A tryptophan on a helix of the target, the TfoX C-terminal domain-containing protein from Rhodobacterales, anchored the site addressed by this 63-residue minibinder. All structures and binding effects described here were computed, not measured in a laboratory.

Target sequence: MMSAISSIRNLGPAFEAACAKAGIHTAEQVRAIGADATYAALLRAGTQPHFIGYYVLVMGLQDRPWNDCKGAEKIALRARFDAIKAEAFDQGHSEFERLMNQIGVLQPTKKGQRSR

Starting binder: SNMTPAEKEDYGIELLVKLVESSNPQKLFNSLSDEEKRLVKKAIKNLSQIMDTEEIRRQILGQ

Predicted complex (target, then binder):
Amino acid sequence: MMSAISSIRNLGPAFEAACAKAGIHTAEQVRAIGADATYAALLRAGTQPHFIGYYVLVMGLQDRPWNDCKGAEKIALRARFDAIKAEAFDQGHSEFERLMNQIGVLQPTKKGQRSR
Amino acid sequence: SNMTPAEKEDYGIELLVKLVESSNPQKLFNSLSDEEKRLVKKAIKNLSQIMDTEEIRRQILGQ
């Protein structure tokens, strides 16, 4: 049986759309590959990394309210999120930056957020 | 003080959790500084990328 991704606790239509971009279409697929592989796939497909997005997925797969994530558990999930971001998001940026440098494009400077 | 972006993100999430768990979320939100309000709003925006916006509203309002 194929179930909608939004049948998983905490998860809504925007998450389903992000999953579809990554080729993930069912709750069964998300459960089979797990939170970390799912989130990595989302990042590779263009999703911007936000910590709350990651750990809400983790909690949903455990059938827990997202706001139960506190204290030492939240700290541990931050570490997992940072590792996923480094591999699935930051590495892609590094490869692109290396390519641009090879063709003479100005090396990107990491700046703090420009937002207010 | 000198909070990193990750520390600001975590703080905003903590404030959002307090709103969800509060018996009077309007009073709590109104007590926040302008910066704290901005951090909560960003946490809500980021949460909306994974959770249904009507569900977020229901959880904050206790409905």

That tryptophan, W66, was surrounded by the binder's L16, V17, V20, L47, M51 and Q59. On the binder's first helix, E9 and D10 formed salt bridges with target R78, while I50 on the third helix occupied a hydrophobic patch. Each mutant was made from, and compared with, the best design so far, called the template.

All told, the A6T mutant was predicted to bind more strongly. In the first helix, A6 had made a backbone hydrogen bond to target R78, whereas threonine only grazed it, and binder E9 lost its packing against target F51. These contacts did not explain the gain. A6T entered the template.

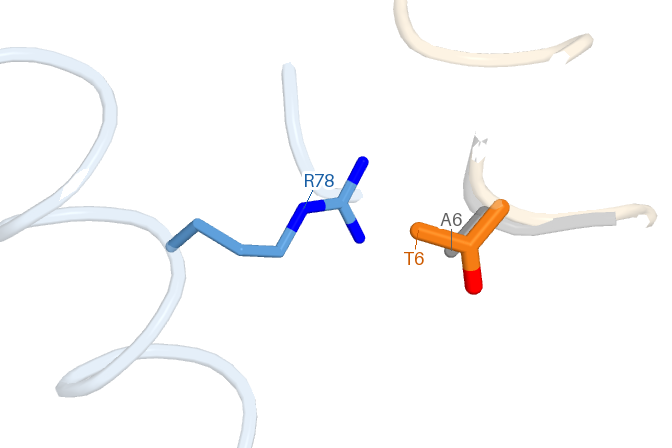
A6T beside target R78, with the old side chain in gray, the new one in orange and target residues in blue. Here and below, any dashes link polar atoms that lie close in one sampled model; the text goes by what most predictions agree on, which may be fewer bonds.

For N46D with I50M, both in the third helix, the computed verdict was favorable. Aspartate still rested against target H50, without asparagine's hydrogen bond. Methionine kept the backbone hydrogen bond to target G12 and contact with L11, F15 and G53, but gave up V56 and L57. Its flexible chain may have fitted the patch more comfortably than branched isoleucine, though neither substitution was tested alone. Both were carried forward.

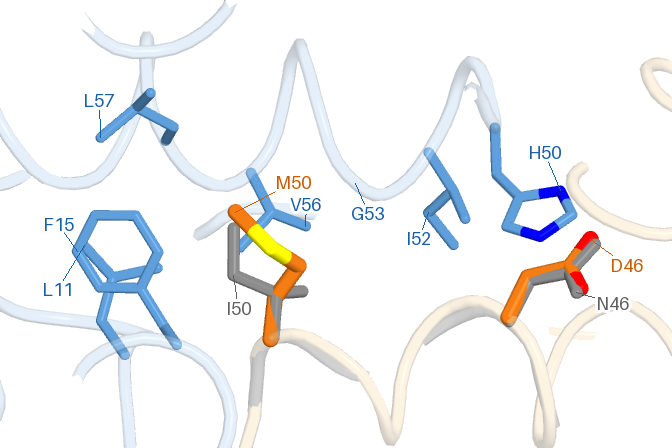
I50M and N46D with target L11, F15, H50, I52, G53, V56 and L57.

What N24E did was leave predicted binding about as it was. Neither side chain at this loop position held a steady contact with the target, so the added charge had no evident partner. The template kept N24.

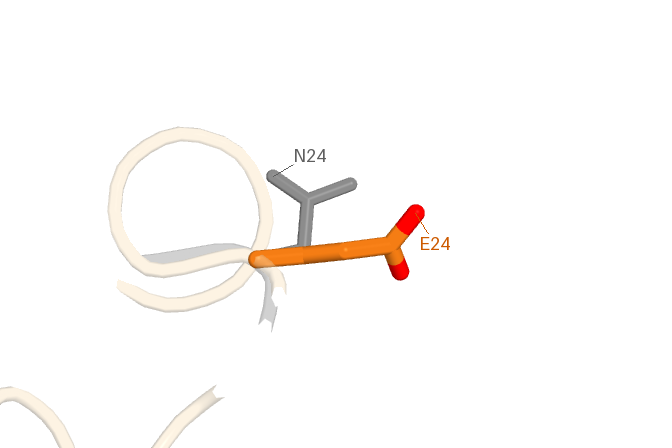
N24E, with no target residue near enough to draw.

The Q26R mutant's modelled binding paralleled the template's. Glutamine and arginine alike stayed clear of the target at this second-helix position, and the template was unchanged.

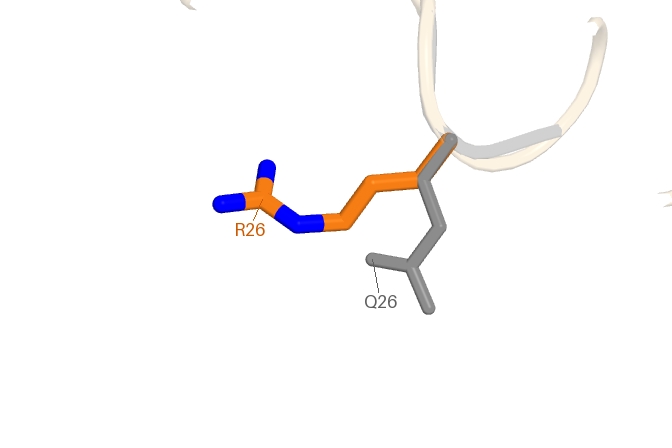
Q26R, with no target residue within drawing range.

Overall, the D10E mutant was predicted to bind far more weakly. Aspartate had formed a salt bridge with target R78, and with glutamate the complex could not be modelled reliably. Since the charge was preserved, side-chain length probably mattered here. D10 stayed.

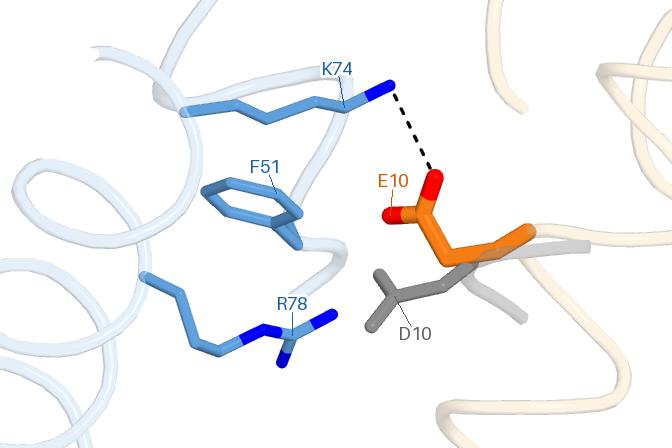
D10E with target F51, K74 and R78.

Looking at E9I, the computed verdict was strongly unfavorable. Glutamate had both paired with target R78 and hydrogen-bonded to the backbone of F51. Isoleucine could do neither and merely brushed target H50. Farther along the helix, I13 lost target Y55, and V17 and E21 lost N67, suggesting that E9 helped seat the whole helix. It was retained.

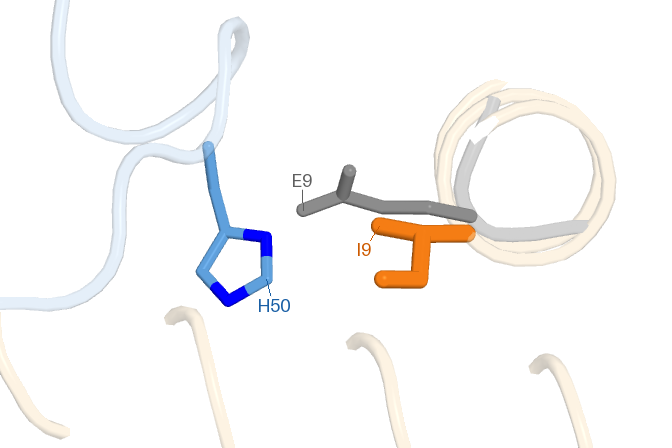
E9I near target H50, with the old binder laid onto the new pose.

What D10Y and E14M did together was sharply reduce predicted binding. Tyrosine lay against target F51 and K74 but forfeited the R78 salt bridge, while methionine lost glutamate's faint contact with K74. Binder M50 and M51 also slipped from target L11 and N10, respectively. Aromatic packing seemed a poor exchange for the charge pair, although E14M may have contributed. Neither was kept.

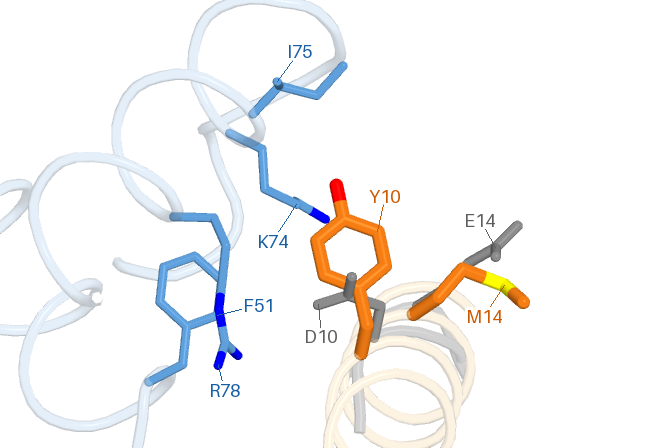
D10Y and E14M with target F51, K74, I75 and R78.

With I13S and D52L, modelled binding fell far below the template's. In the first helix, I13 had nestled against target I52 and Y55, while the loop residue D52 only skimmed G12 and P13. The mutant gave no trustworthy arrangement to inspect. Putting a small polar serine on a hydrophobic surface was a plausible but unproven cause, and both substitutions were dropped.

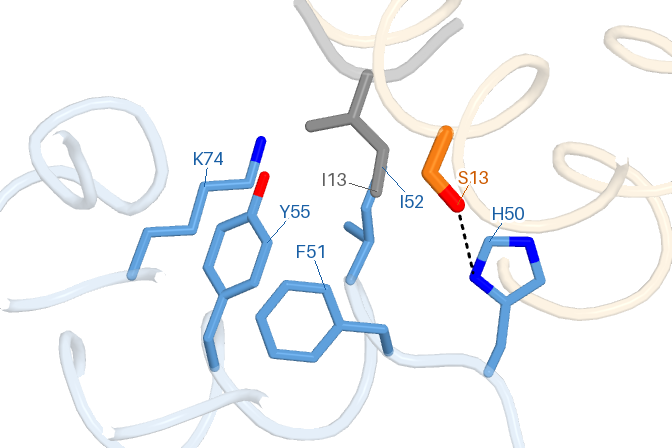
I13S with target H50, F51, I52, Y55 and K74.

All told, the mutant combining Q26R and Q59R was predicted to bind more strongly. Q59, in the fourth helix, had hydrogen-bonded to target W66. Neither arginine made a steady target contact, but binder Q49 gained a hydrogen bond to target H50. Because Q26R alone had been neutral, Q59R or the pairing probably helped, perhaps indirectly. Both joined the template.

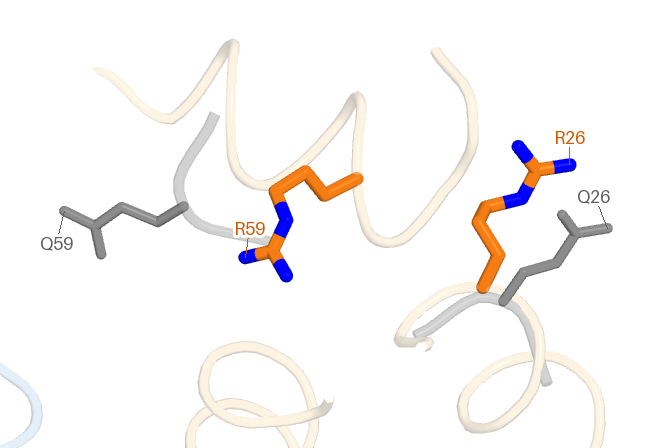
Q59R and Q26R, with the old binder laid onto the new pose and no target residue close enough to show.

For E9K, the predicted verdict was heavily unfavorable. Lysine held no steady target contact, giving up the links to R78 and the F51 backbone, and binder Q49 lost its bond to target H50. A positive charge was presumably unwelcome beside the arginine. The template kept E9.

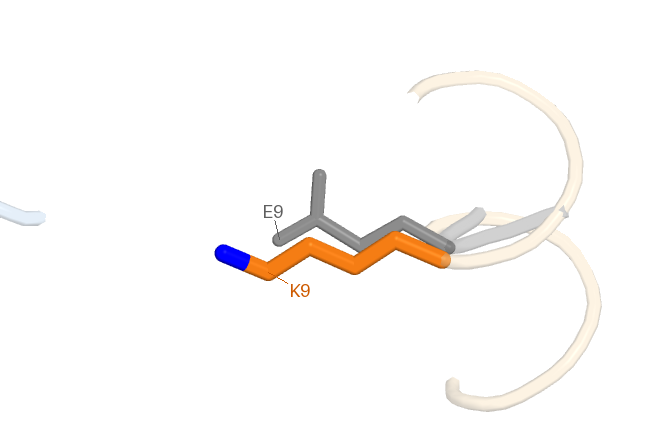
E9K, with the old binder laid onto the new pose and no target residue near enough to draw.

What T6Q did was leave computed binding essentially unchanged. The longer glutamine leaned against target R78, which threonine had only grazed, but the fuller contact brought no evident benefit. T6 remained.

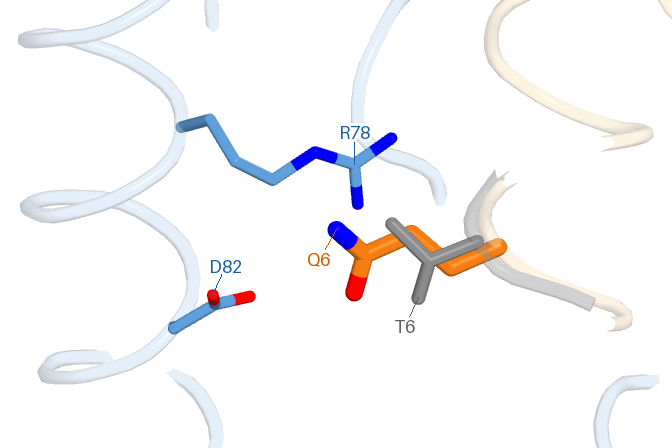
T6Q with target R78 and D82.

The K42D mutant's predicted binding roughly matched the template's. In the third helix, lysine had lightly touched target H50. Aspartate made no lasting contact, though binder D46 gained a hydrogen bond to that histidine. This peripheral position apparently tolerated either charge, and K42 stayed.

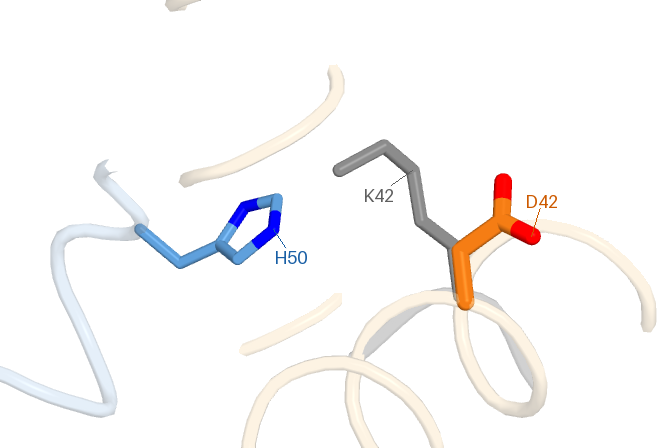
K42D beside target H50.

Taken together, E9W and E21L were predicted to make binding far weaker. E9 had engaged target F51 and R78, while E21 had hydrogen-bonded to N67 and formed a salt bridge with K70. No dependable complex emerged, plausibly because hydrophobic side chains had replaced polar anchors at both ends of the helix's binding face. Neither was adopted.

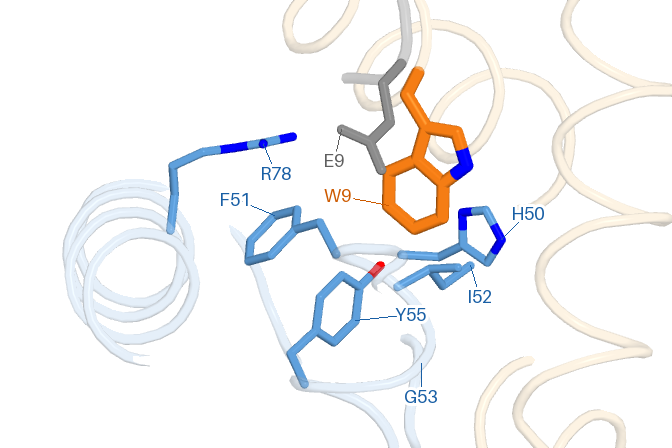
E9W with target H50, F51, I52, G53, Y55 and R78, the mutant laid onto the earlier design's pose.

Looking at V20F with D46Y, the modelled verdict was strongly unfavorable. Phenylalanine kept valine's contact with target W66 and added N67, while tyrosine kept aspartate's contact with H50 and added Q48. However, the hydrogen bonds from binder E21 to target N67 and from binder Q49 to target H50 disappeared. One or both rings may have crowded their polar neighbors. The template stood.

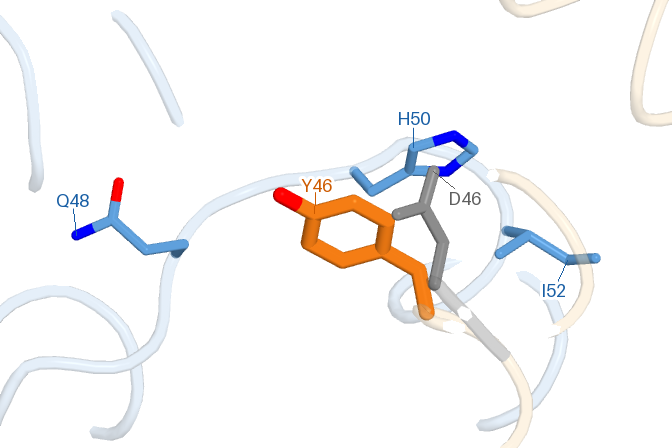
D46Y with target Q48, H50 and I52.

What E9Y and L16Y did was greatly reduce predicted binding. The pair removed the glutamate serving target F51 and R78 and enlarged a leucine that had rested on W66. The resulting complex was too uncertain to read. Given the single substitutions at position 9, losing glutamate might have been enough, so L16Y could not be judged separately. Both were discarded.

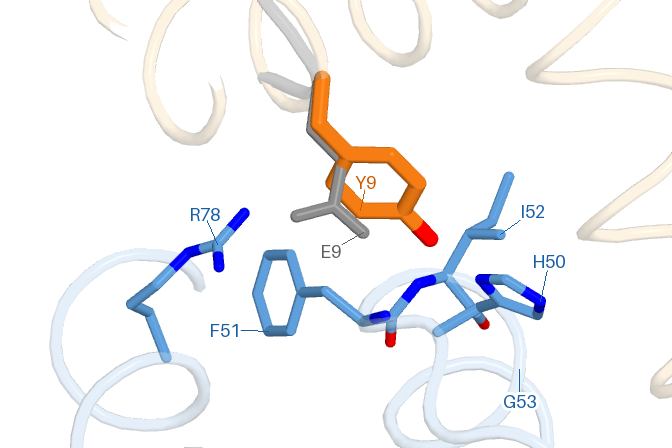
E9Y with target H50, F51, I52, G53 and R78, the mutant laid onto the earlier design's pose.

With D10F and V20Q, computed binding fell well short of the template's, a large loss. Phenylalanine contacted target F51, K74 and R78 but could not form aspartate's salt bridge. Glutamine, though more polar than valine, still lay against W66. Binder E14 gained a salt bridge to target K74, while E21 lost its bond to N67. The result again suggested that packing could not replace D10, with V20Q's share unresolved. Neither was kept.

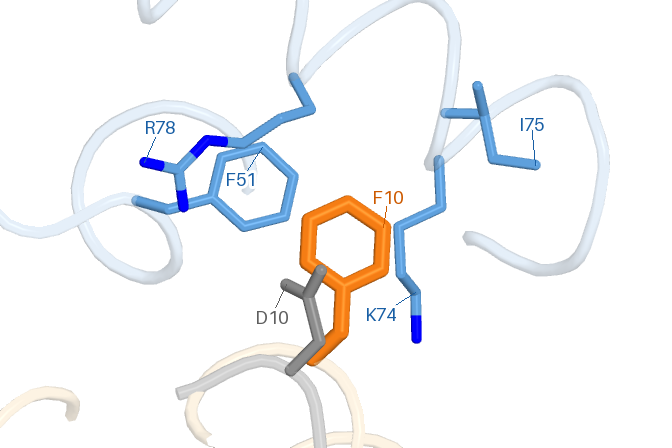
D10F with target F51, K74, I75 and R78.

All told, the M50F mutant was predicted to bind more weakly. Methionine had by then settled against target L11, F15, L42 and G53. Phenylalanine kept the backbone bond to G12 and reached Y39 and T47, but left L11, and binder Q49 lost its bond to target H50. The rigid ring may have shifted the third helix. M50 was retained.

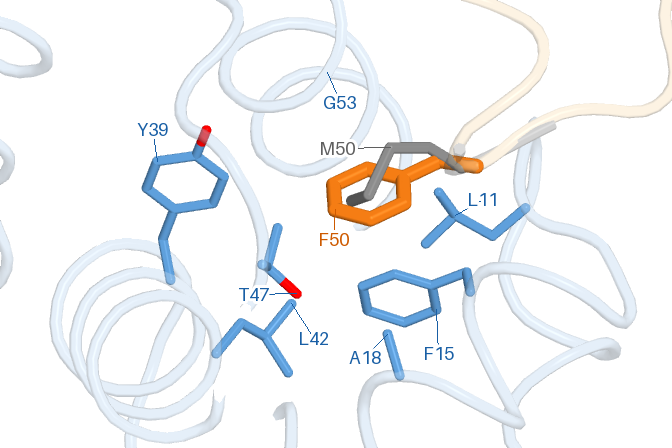
M50F with target L11, F15, A18, Y39, L42, T47 and G53.

For L16A with Q49N, the predicted verdict was strongly unfavorable. Alanine no longer reached target W66. Asparagine traded glutamine's hydrogen bond to H50 for contact with A14 and a backbone bond to F15. Binder L47 and M50 also lost target V56 and L11, respectively. Either shortened side chain could have loosened the fit, and both were rejected.

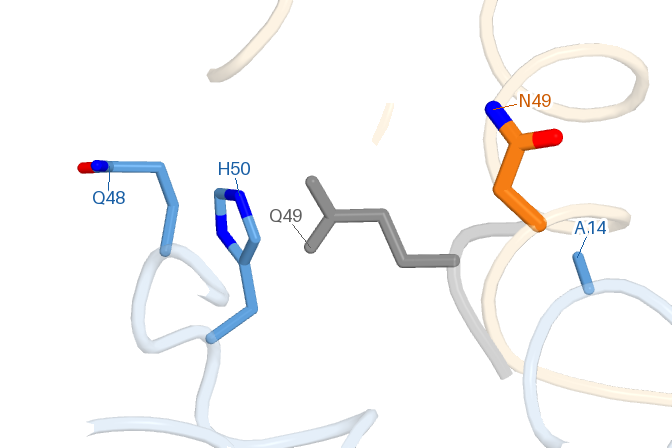
Q49N with target A14, Q48 and H50.

The best design overall carried A6T, Q26R, N46D, I50M and Q59R. It was predicted to bind far better than the starting binder, with a confidently modelled interface.

Final binder: SNMTPTEKEDYGIELLVKLVESSNPRKLFNSLSDEEKRLVKKAIKDLSQMMDTEEIRRRILGQ

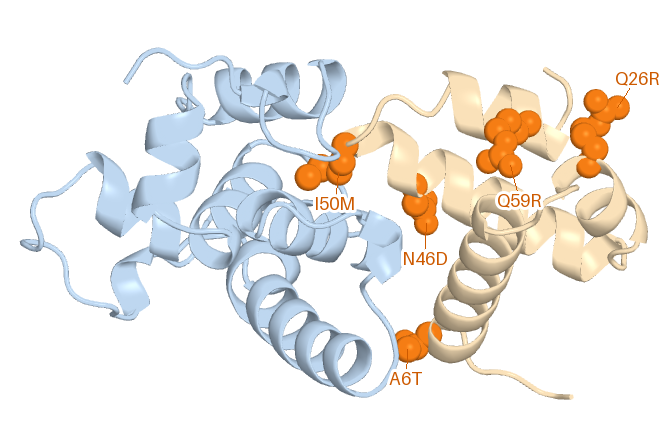
The final complex, with the target in pale blue, the binder in pale orange and side chains that differ from the start as orange spheres.

Against this target, the predictions favored an acidic pair facing R78: glutamate at binder position 9, which also reached the F51 backbone, and specifically aspartate at 10. Every mutant that altered either was predicted to bind far more weakly. The favored design covered target W66 with moderately sized hydrophobic residues, L16, V17, V20, L47 and M51, and set I13 against target I52 and Y55. Its E21 met target N67 and K70, while D46 and Q49 attended target H50. Support for these positions came from modelled contacts or paired substitutions and was less direct.

At binder position 50, the predictions preferred flexible methionine to phenylalanine for the patch around target L11 and F15. Positions 24, 26 and 42 tolerated changes in charge, and R59 accompanied a computed gain without steadily touching the target. The main things to avoid were disturbing the acidic pair, shrinking the hydrophobic contacts and adding aromatic bulk at the expense of salt bridges or hydrogen bonds.